# An antibody Fv against Sinobacterium caligoides thioredoxin

Our target was thioredoxin from Sinobacterium caligoides, a member of a family of small redox proteins. The site lay where a helix runs out into a loop, together with part of the helix near the C-terminus.

The target sequence: MQESLPAYQKDLAVILEHIDRRDSFVLNIVADWCTDCTERQAPLMAGFVERLNDESILTVQLLAQHEKNEYLSPEHCSFVAKLGGHGFPRTVAFINGIADSESYVEVVEEHTMKKLADKFIQKLRAN

The starting antibody Fv: VH: EVKLVESGGGLVKPGGSLKLSCAASGFTFKDYYMSWVRQTADKRLEWVASIDKDGDAYYSGSVKGRFTISRDIARNILYLQMSSLRSEDTAMYYCARHTLVNNVMNHWGQGTLVTVSS VL: DVVVTQTPLSLPVSLGDQASISCRSSEVLLNSNGNNYLEWYLQKPGQSPKLLIYKASTLQPGVPDRFSGSGSGTDFTLKISRVEAEDLGVYYCFDNINNQGKFGGGTKLEIK

This is the structural model for those sequences.
Amino acid sequence: MQESLPAYQKDLAVILEHIDRRDSFVLNIVADWCTDCTERQAPLMAGFVERLNDESILTVQLLAQHEKNEYLSPEHCSFVAKLGGHGFPRTVAFINGIADSESYVEVVEEHTMKKLADKFIQKLRAN
Amino acid sequence: EVKLVESGGGLVKPGGSLKLSCAASGFTFKDYYMSWVRQTADKRLEWVASIDKDGDAYYSGSVKGRFTISRDIARNILYLQMSSLRSEDTAMYYCARHTLVNNVMNHWGQGTLVTVSS
Amino acid sequence: DVVVTQTPLSLPVSLGDQASISCRSSEVLLNSNGNNYLEWYLQKPGQSPKLLIYKASTLQPGVPDRFSGSGSGTDFTLKISRVEAEDLGVYYCFDNINNQGKFGGGTKLEIK
Repeated sequence: MQESLPAYQKDLAVILEHIDRRDSFVLNIVADWCTDCTERQAPLMAGFVERLNDESILTVQLLAQHEKNEYLSPEHCSFVAKLGGHGFPRTVAFINGIADSESYVEVVEEHTMKKLADKFIQKLRAN
Repeated sequence: EVKLVESGGGLVKPGGSLKLSCAASGFTFKDYYMSWVRQTADKRLEWVASIDKDGDAYYSGSVKGRFTISRDIARNILYLQMSSLRSEDTAMYYCARHTLVNNVMNHWGQGTLVTVSS
Repeated sequence: DVVVTQTPLSLPVSLGDQASISCRSSEVLLNSNGNNYLEWYLQKPGQSPKLLIYKASTLQPGVPDRFSGSGSGTDFTLKISRVEAEDLGVYYCFDNINNQGKFGGGTKLEIK
């Protein structure tokens, strides 16, 4: 049976549209080779997304790389570089289309994922 | 998971009183704006009352002076005390929780039916 | 005395059609912060109302992208690009500019 992509995983073009519309949302950036992404964080993502959905906060995930050190496109490379570059999984809030200055790398445990969701809620609430 | 469960509906005569409850779980109850919204048999929706995080209450003109919204923070219960009930108050009463960020009603209970009839 | 008017009251469609629902408020919903405090709700048969769109155009997470909201000030539109059977039900707009919210009268989306 072929596994489907999670509903929250989106192409870069979709994410850029949210930015152009000045949307507020949470972006999670992952790589297929990253075991912290695929083995540790992935099982926790549904709960993380649900917590944010409970606050009507959109969460989207970008796959940046299939293979280590090789971005899916030059546009992926440029985009991820603006958000802090290498370091997966990475999670960052966009507030009115602008990436927050703080991003969070390697948050992969259940309790820290829950605290991260609450932190993003507070960041968006302050604006 | 956010859950809201209304109770306390029933049949009541005009001029009577009834107290509705909404049991809440899955969130920090004291921090959230909450509302009562009712739906009449013709499917029209009407906002009834709200209470904010500071405990300040707001009422529609149709119920002001007759209904009181309140809450028990320790037990996570939202209340609607209804008095001087009229046939026009017959409706399904929903409890709703607002989001912190955008103040929108993104979680609703299943409703409790109030019938005001002789 | 705020009045919120929805049109049409009933909207029969075939599956795959585009649907368009209008909402007009007698007061301006655009705040000084640049946001329009207009929401859209869907109530499917036998269910509680569910939020679809807030701030006129922002989709609630999990709402399909065939839904869109537009408009500013007093006039707002909900569009469904290709109606599916799961979209059937009653749509309500909600004026949320102040603490005294007002629903529109509802629009029933139904199959011809």

I'll mark antibody residues HC or LC, for heavy or light chain, and number them sequentially along each chain. Every structure and outcome here came from computational prediction and assessment of the interface, with nothing measured.

At the start, the heavy chain met target Asp54, Glu55 and Ser56 and reached across to Leu124 and Arg125. The light chain lay against target Asn53, Ser56 and Leu58. A script chose the mutations, applying each step to the current lead.

## The CDR1 loops and the contacts with Glu55

We began with LC Asn35Phe, in CDR1, where the asparagine had no lasting contact with the target. A note on this mutation: predicted binding went up, and the variant became the current lead. The ring rested against target Asn96, so the larger side chain probably bridged a gap at the edge of the site.

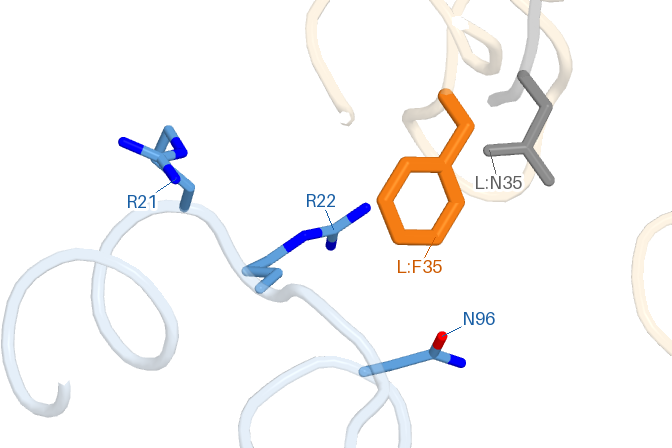
LC Asn35Phe near target Arg21, Arg22 and Asn96, with the old side chain gray, the new one orange and target residues blue. In every panel, a dashed line is a polar contact in that particular model; the description keeps to bonds found in a majority of the models.

Step two paired HC Leu100Asp with the reversal LC Phe35Asn. The leucine, in CDR3, had lain against target Glu55 and Arg125, its backbone hydrogen-bonded to Glu55, while the phenylalanine had touched Asn96. What happened to predicted binding was that it fell sharply, so the lead stayed. The antibody could not be placed reliably. An aspartate beside target Glu55 may have been repelled, but the ring had gone too, so the blame couldn't be assigned.

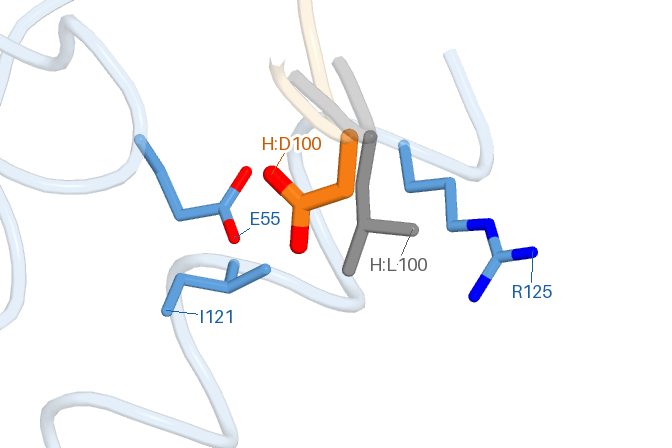
HC Leu100Asp, laid onto the earlier design's pose, with target Glu55, Ile121 and Arg125.

Next came HC Tyr32Phe, in CDR1, whose tyrosine had touched target Glu55 and hydrogen-bonded to it. This variant was expected to bind far more weakly than the current lead, and was dropped. No dependable arrangement of the complex emerged. Since phenylalanine lacks only the hydroxyl, the likely loss was a hydrogen bond donor for the glutamate.

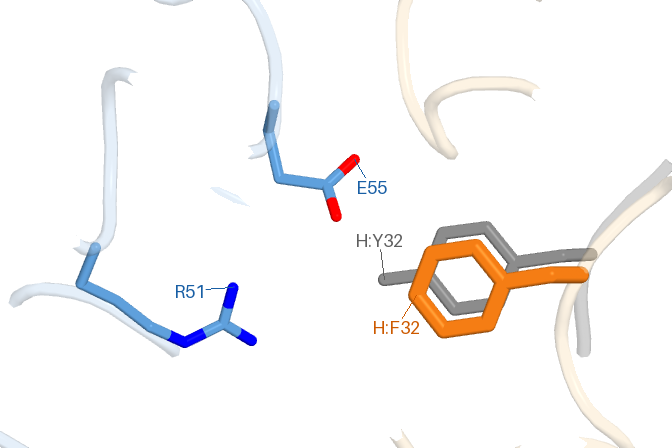
HC Tyr32Phe with target Arg51 and Glu55.

Step four combined HC Leu100Asp with LC Gly34Tyr/Pro61His. The leucine had met target Glu55 and Arg125, the glycine had no regular partner, and the proline had nestled against target Asn53, Ser56 and Leu58. The note here: computed binding dropped steeply, and the lead was kept. With the complex too uncertain to read, I can only observe that both variants carrying HC Asp100 fared badly, though neither tested it alone.

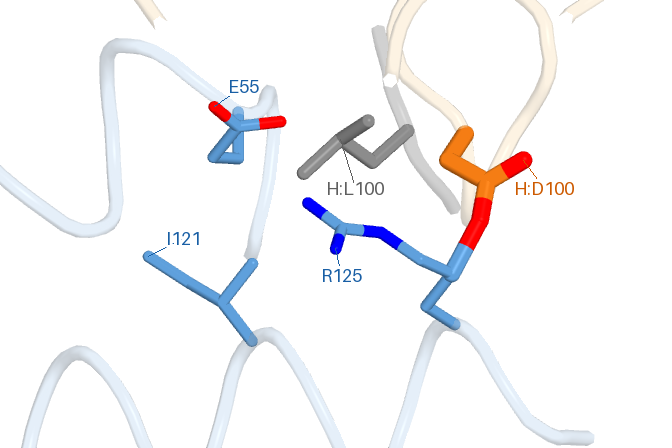
HC Leu100Asp with target Glu55, Ile121 and Arg125.

## Around Asp54 and Ser56

Step five was LC Gln60Phe, in CDR2, where the glutamine had touched target Ser56 and made a hydrogen bond to it. What modelled binding did was rise, giving us a new lead. The ring lay against Ser56, and HC CDR3 adjusted: HC Thr99 reached Ser56, while HC Val101 gained a backbone hydrogen bond to Ser56 and contact with target Ile57. HC Asn106 lost its bond to Ser56, and LC Phe35 eased away from target Asn96. Closer packing around the target loop apparently outweighed those losses.

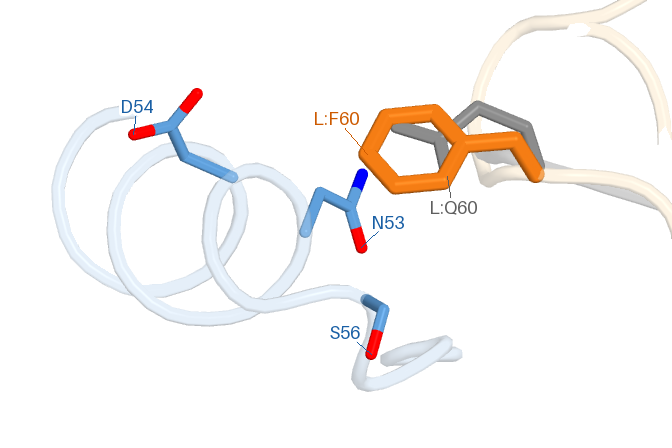
LC Gln60Phe with target Asn53, Asp54 and Ser56.

Then came HC Asn106Asp. This CDR3 asparagine had hydrogen-bonded to both the backbone and the side chain of target Asp54. The variant was predicted to bind much more weakly than the current lead, and was set aside. It gave no trustworthy structure, but the chemistry suggested a cause: an amide that could donate hydrogen bonds had become a negative charge facing another.

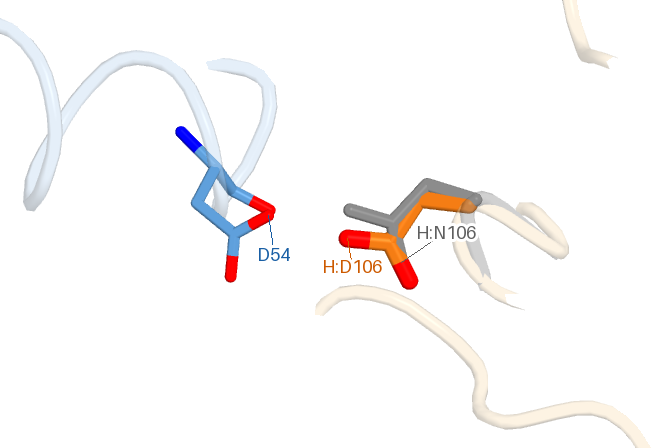
HC Asn106Asp, laid onto the earlier design's pose, with target Asp54.

Step seven joined HC Asp31Thr/Val104Pro to LC Phe35Ser. The aspartate had only grazed target Arg125, the valine had no consistent contact, and the phenylalanine now just brushed target Asn96. A note on this combination: predicted binding fell a long way, leaving the lead unchanged. The binding position was unresolved, and such faint contacts didn't explain the fall. Proline may have distorted HC CDR3, but that was never isolated.

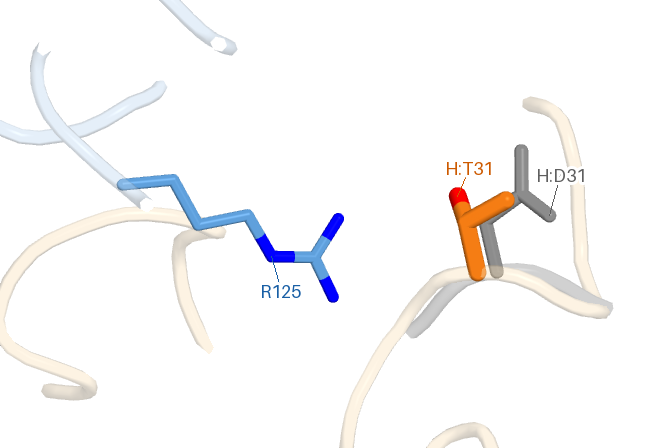
HC Asp31Thr with target Arg125.

Step eight, LC Tyr54Asn, changed a framework tyrosine that had leaned on target Ser56 and hydrogen-bonded to its backbone. What happened to computed binding was that it stayed about level, and the lead kept its tyrosine. The asparagine hardly reached Ser56, and HC Val101 lost its backbone bond to that serine. Those interactions therefore seemed dispensable.

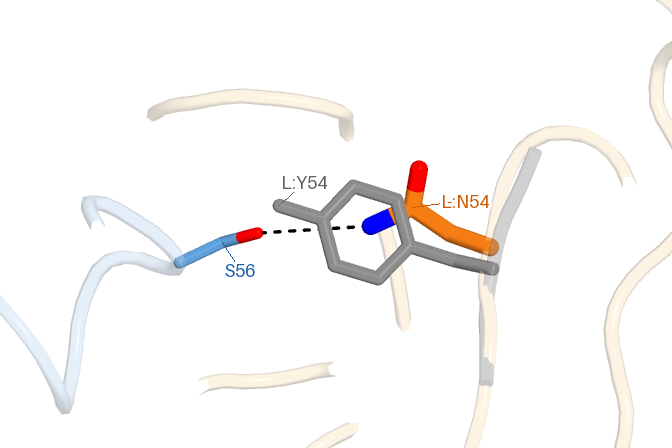
LC Tyr54Asn with target Ser56.

Step nine was HC Asn102Arg, at a CDR3 asparagine also hydrogen-bonded to target Ser56. The expectation for this variant was far weaker binding than the current lead's, and it went no further. No convincing placement was found. Perhaps the long, charged arginine could not fit where a compact amide had served.

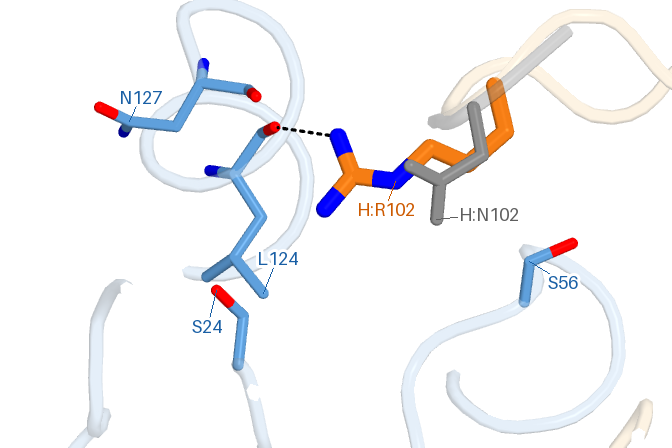
HC Asn102Arg with target Ser24, Ser56, Leu124 and Asn127.

## The target's acidic side chains

Step ten brought HC His107Arg together with LC Thr58Arg/Asn98Lys. The histidine had touched and hydrogen-bonded to target Asp54, while neither light-chain residue had a steady partner. The note on this set: modelled binding went up, and all three mutations entered the lead. HC Arg107 formed a salt bridge with Asp54, and LC Arg58 formed another with target Asp23, despite sitting near the positive target Arg21. LC Lys98 made no lasting contact. Pairing with the acids was the plausible benefit, though no mutation could be credited alone.

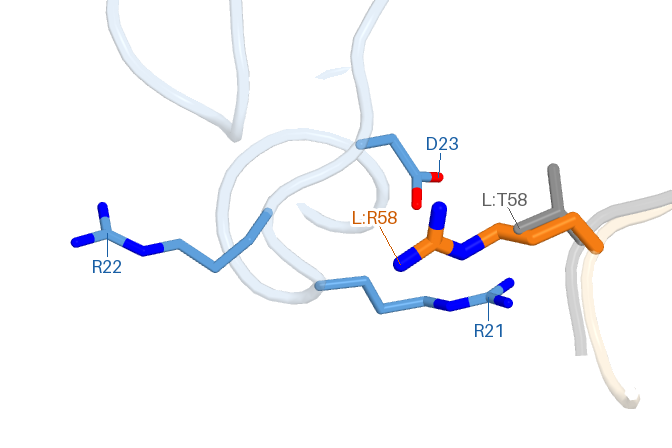
LC Thr58Arg with target Arg21, Arg22 and Asp23.

Step eleven combined HC Tyr32Arg and LC Tyr54Leu. The heavy-chain tyrosine had held target Glu55 by packing and a hydrogen bond, while the light-chain one by now only skimmed Ser56. What predicted binding did was climb, and both were carried forward. HC Arg32 made a salt bridge with Glu55, as did HC Arg97. The HC Val101 backbone bonded to the backbone of Glu55, and the HC Asp31 backbone to target Arg125. LC Leu54 scarcely met Ser56. The richer network around Glu55 probably helped, although the two mutations were not separated.

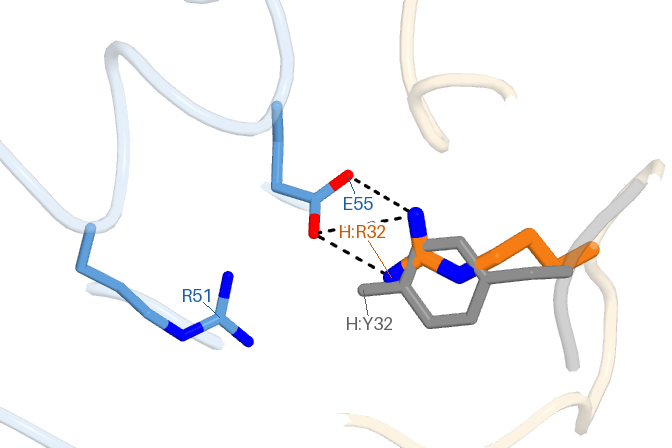
HC Tyr32Arg with target Arg51 and Glu55.

## LC CDR2 and HC CDR1

Step twelve was LC Pro61Tyr, at the proline seated against target Asn53, Ser56 and Leu58. This variant was predicted to bind more weakly than the current lead, which stood. The tyrosine lay along target Val49, Glu50 and Asn53 instead. HC Asn102 gained a bond to the Ser56 backbone, but LC Arg58 lost its packing on target Arg21 and its bond to that residue's backbone. The bulky ring may have shifted CDR2.

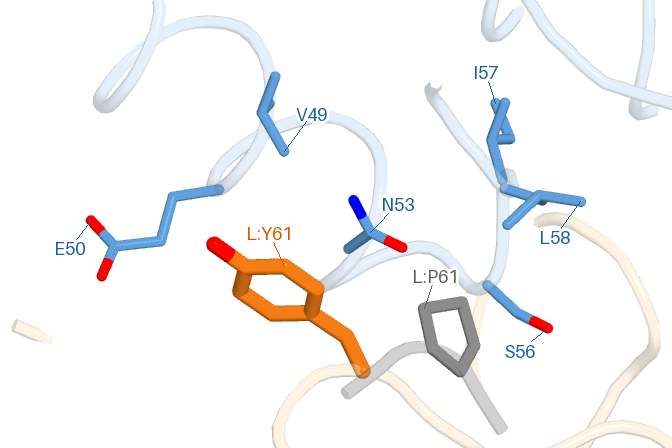
LC Pro61Tyr with target Val49, Glu50, Asn53, Ser56, Ile57 and Leu58.

Step thirteen, LC Pro61Thr, replaced the same proline against the same target patch. A note on threonine: computed binding went down, so proline stayed. The new residue touched only target Asn53. Again HC Asn102 gained its bond to the Ser56 backbone, and LC Arg58 left target Arg21. Since a small replacement also lost ground, proline's particular shape and rigidity probably mattered.

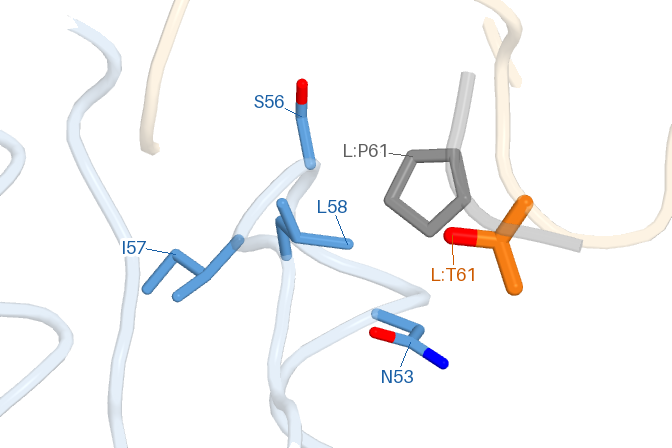
LC Pro61Thr with target Asn53, Ser56, Ile57 and Leu58.

Step fourteen combined HC Arg32Lys with LC Phe60Gln/Pro61Phe. The arginine had paired with target Glu55, the phenylalanine had covered Ser56, and the proline had met Asn53, Ser56 and Leu58. What happened to predicted binding was that it plunged, and none was retained. The model offered no reliable contacts. Earlier steps cast suspicion on both light-chain mutations, so lysine's own effect remained unknown.

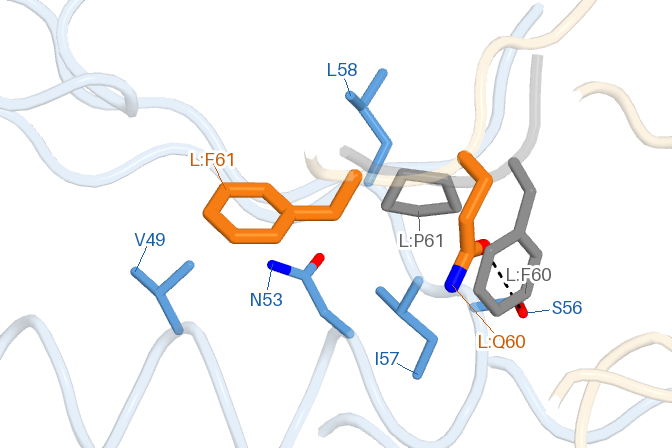
LC Phe60Gln/Pro61Phe with target Val49, Asn53, Ser56, Ile57 and Leu58.

Step fifteen, HC Arg32His, changed only the arginine salt-bridged to target Glu55. The variant was expected to show weaker binding than the current lead, and was not adopted. Histidine touched Glu55 and hydrogen-bonded to it, much as tyrosine had. Being mostly uncharged, it presumably could not replace the salt bridge.

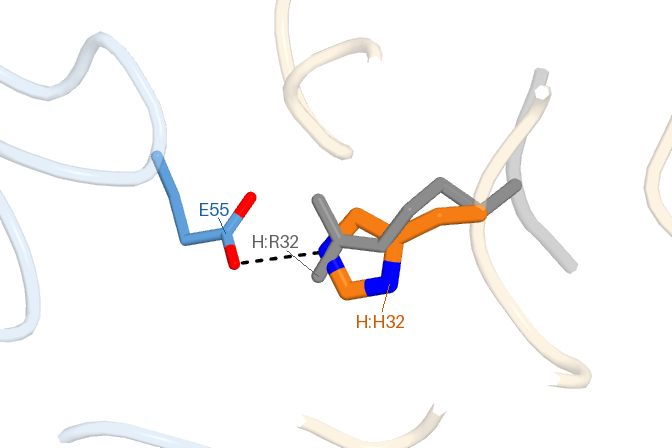
HC Arg32His with target Glu55.

## The whole interface

The best design was the lead from step eleven, with far better predicted binding than the start and a confidently modelled interface. It carried HC Tyr32Arg/His107Arg and LC Asn35Phe/Tyr54Leu/Thr58Arg/Gln60Phe/Asn98Lys.

Its sequence: VH: EVKLVESGGGLVKPGGSLKLSCAASGFTFKDRYMSWVRQTADKRLEWVASIDKDGDAYYSGSVKGRFTISRDIARNILYLQMSSLRSEDTAMYYCARHTLVNNVMNRWGQGTLVTVSS VL: DVVVTQTPLSLPVSLGDQASISCRSSEVLLNSNGFNYLEWYLQKPGQSPKLLILKASRLFPGVPDRFSGSGSGTDFTLKISRVEAEDLGVYYCFDNIKNQGKFGGGTKLEIK

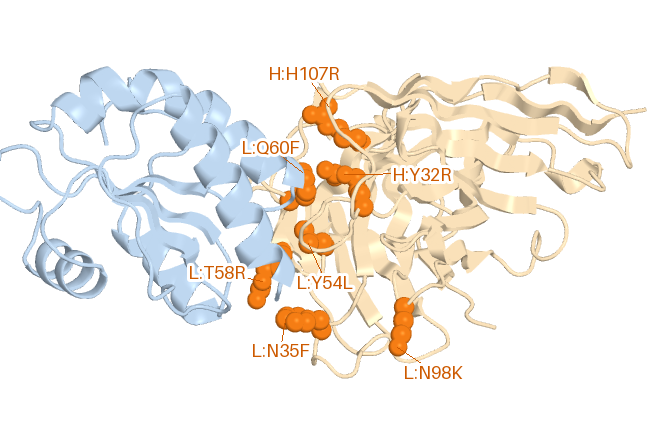
The whole final complex, with the target pale blue, the binder pale orange and side chains that differ from the start as orange spheres.

So what did this target want? The predictions favored positive charges and hydrogen bond donors around its acids: HC Arg32 at Glu55, HC Asn106 and Arg107 at Asp54, HC Arg97 at both, and LC Arg58 at Desp23's place in the loop, next to target Arg21. Around target Ser56, they favored an aromatic ring at LC 60, proline at LC 61 and a compact amide at HC 102. Hydrophobic HC Leu100 and Val101 covered the C-terminal helix while their backbones held Glu55. LC 54 appeared tolerant.

The predictions argued against aspartate at HC 106 and, less certainly, at HC 100. They also disfavored arginine at HC 102, replacing LC Pro61, and leaving HC 32 with a side chain unable to bond to target Glu55.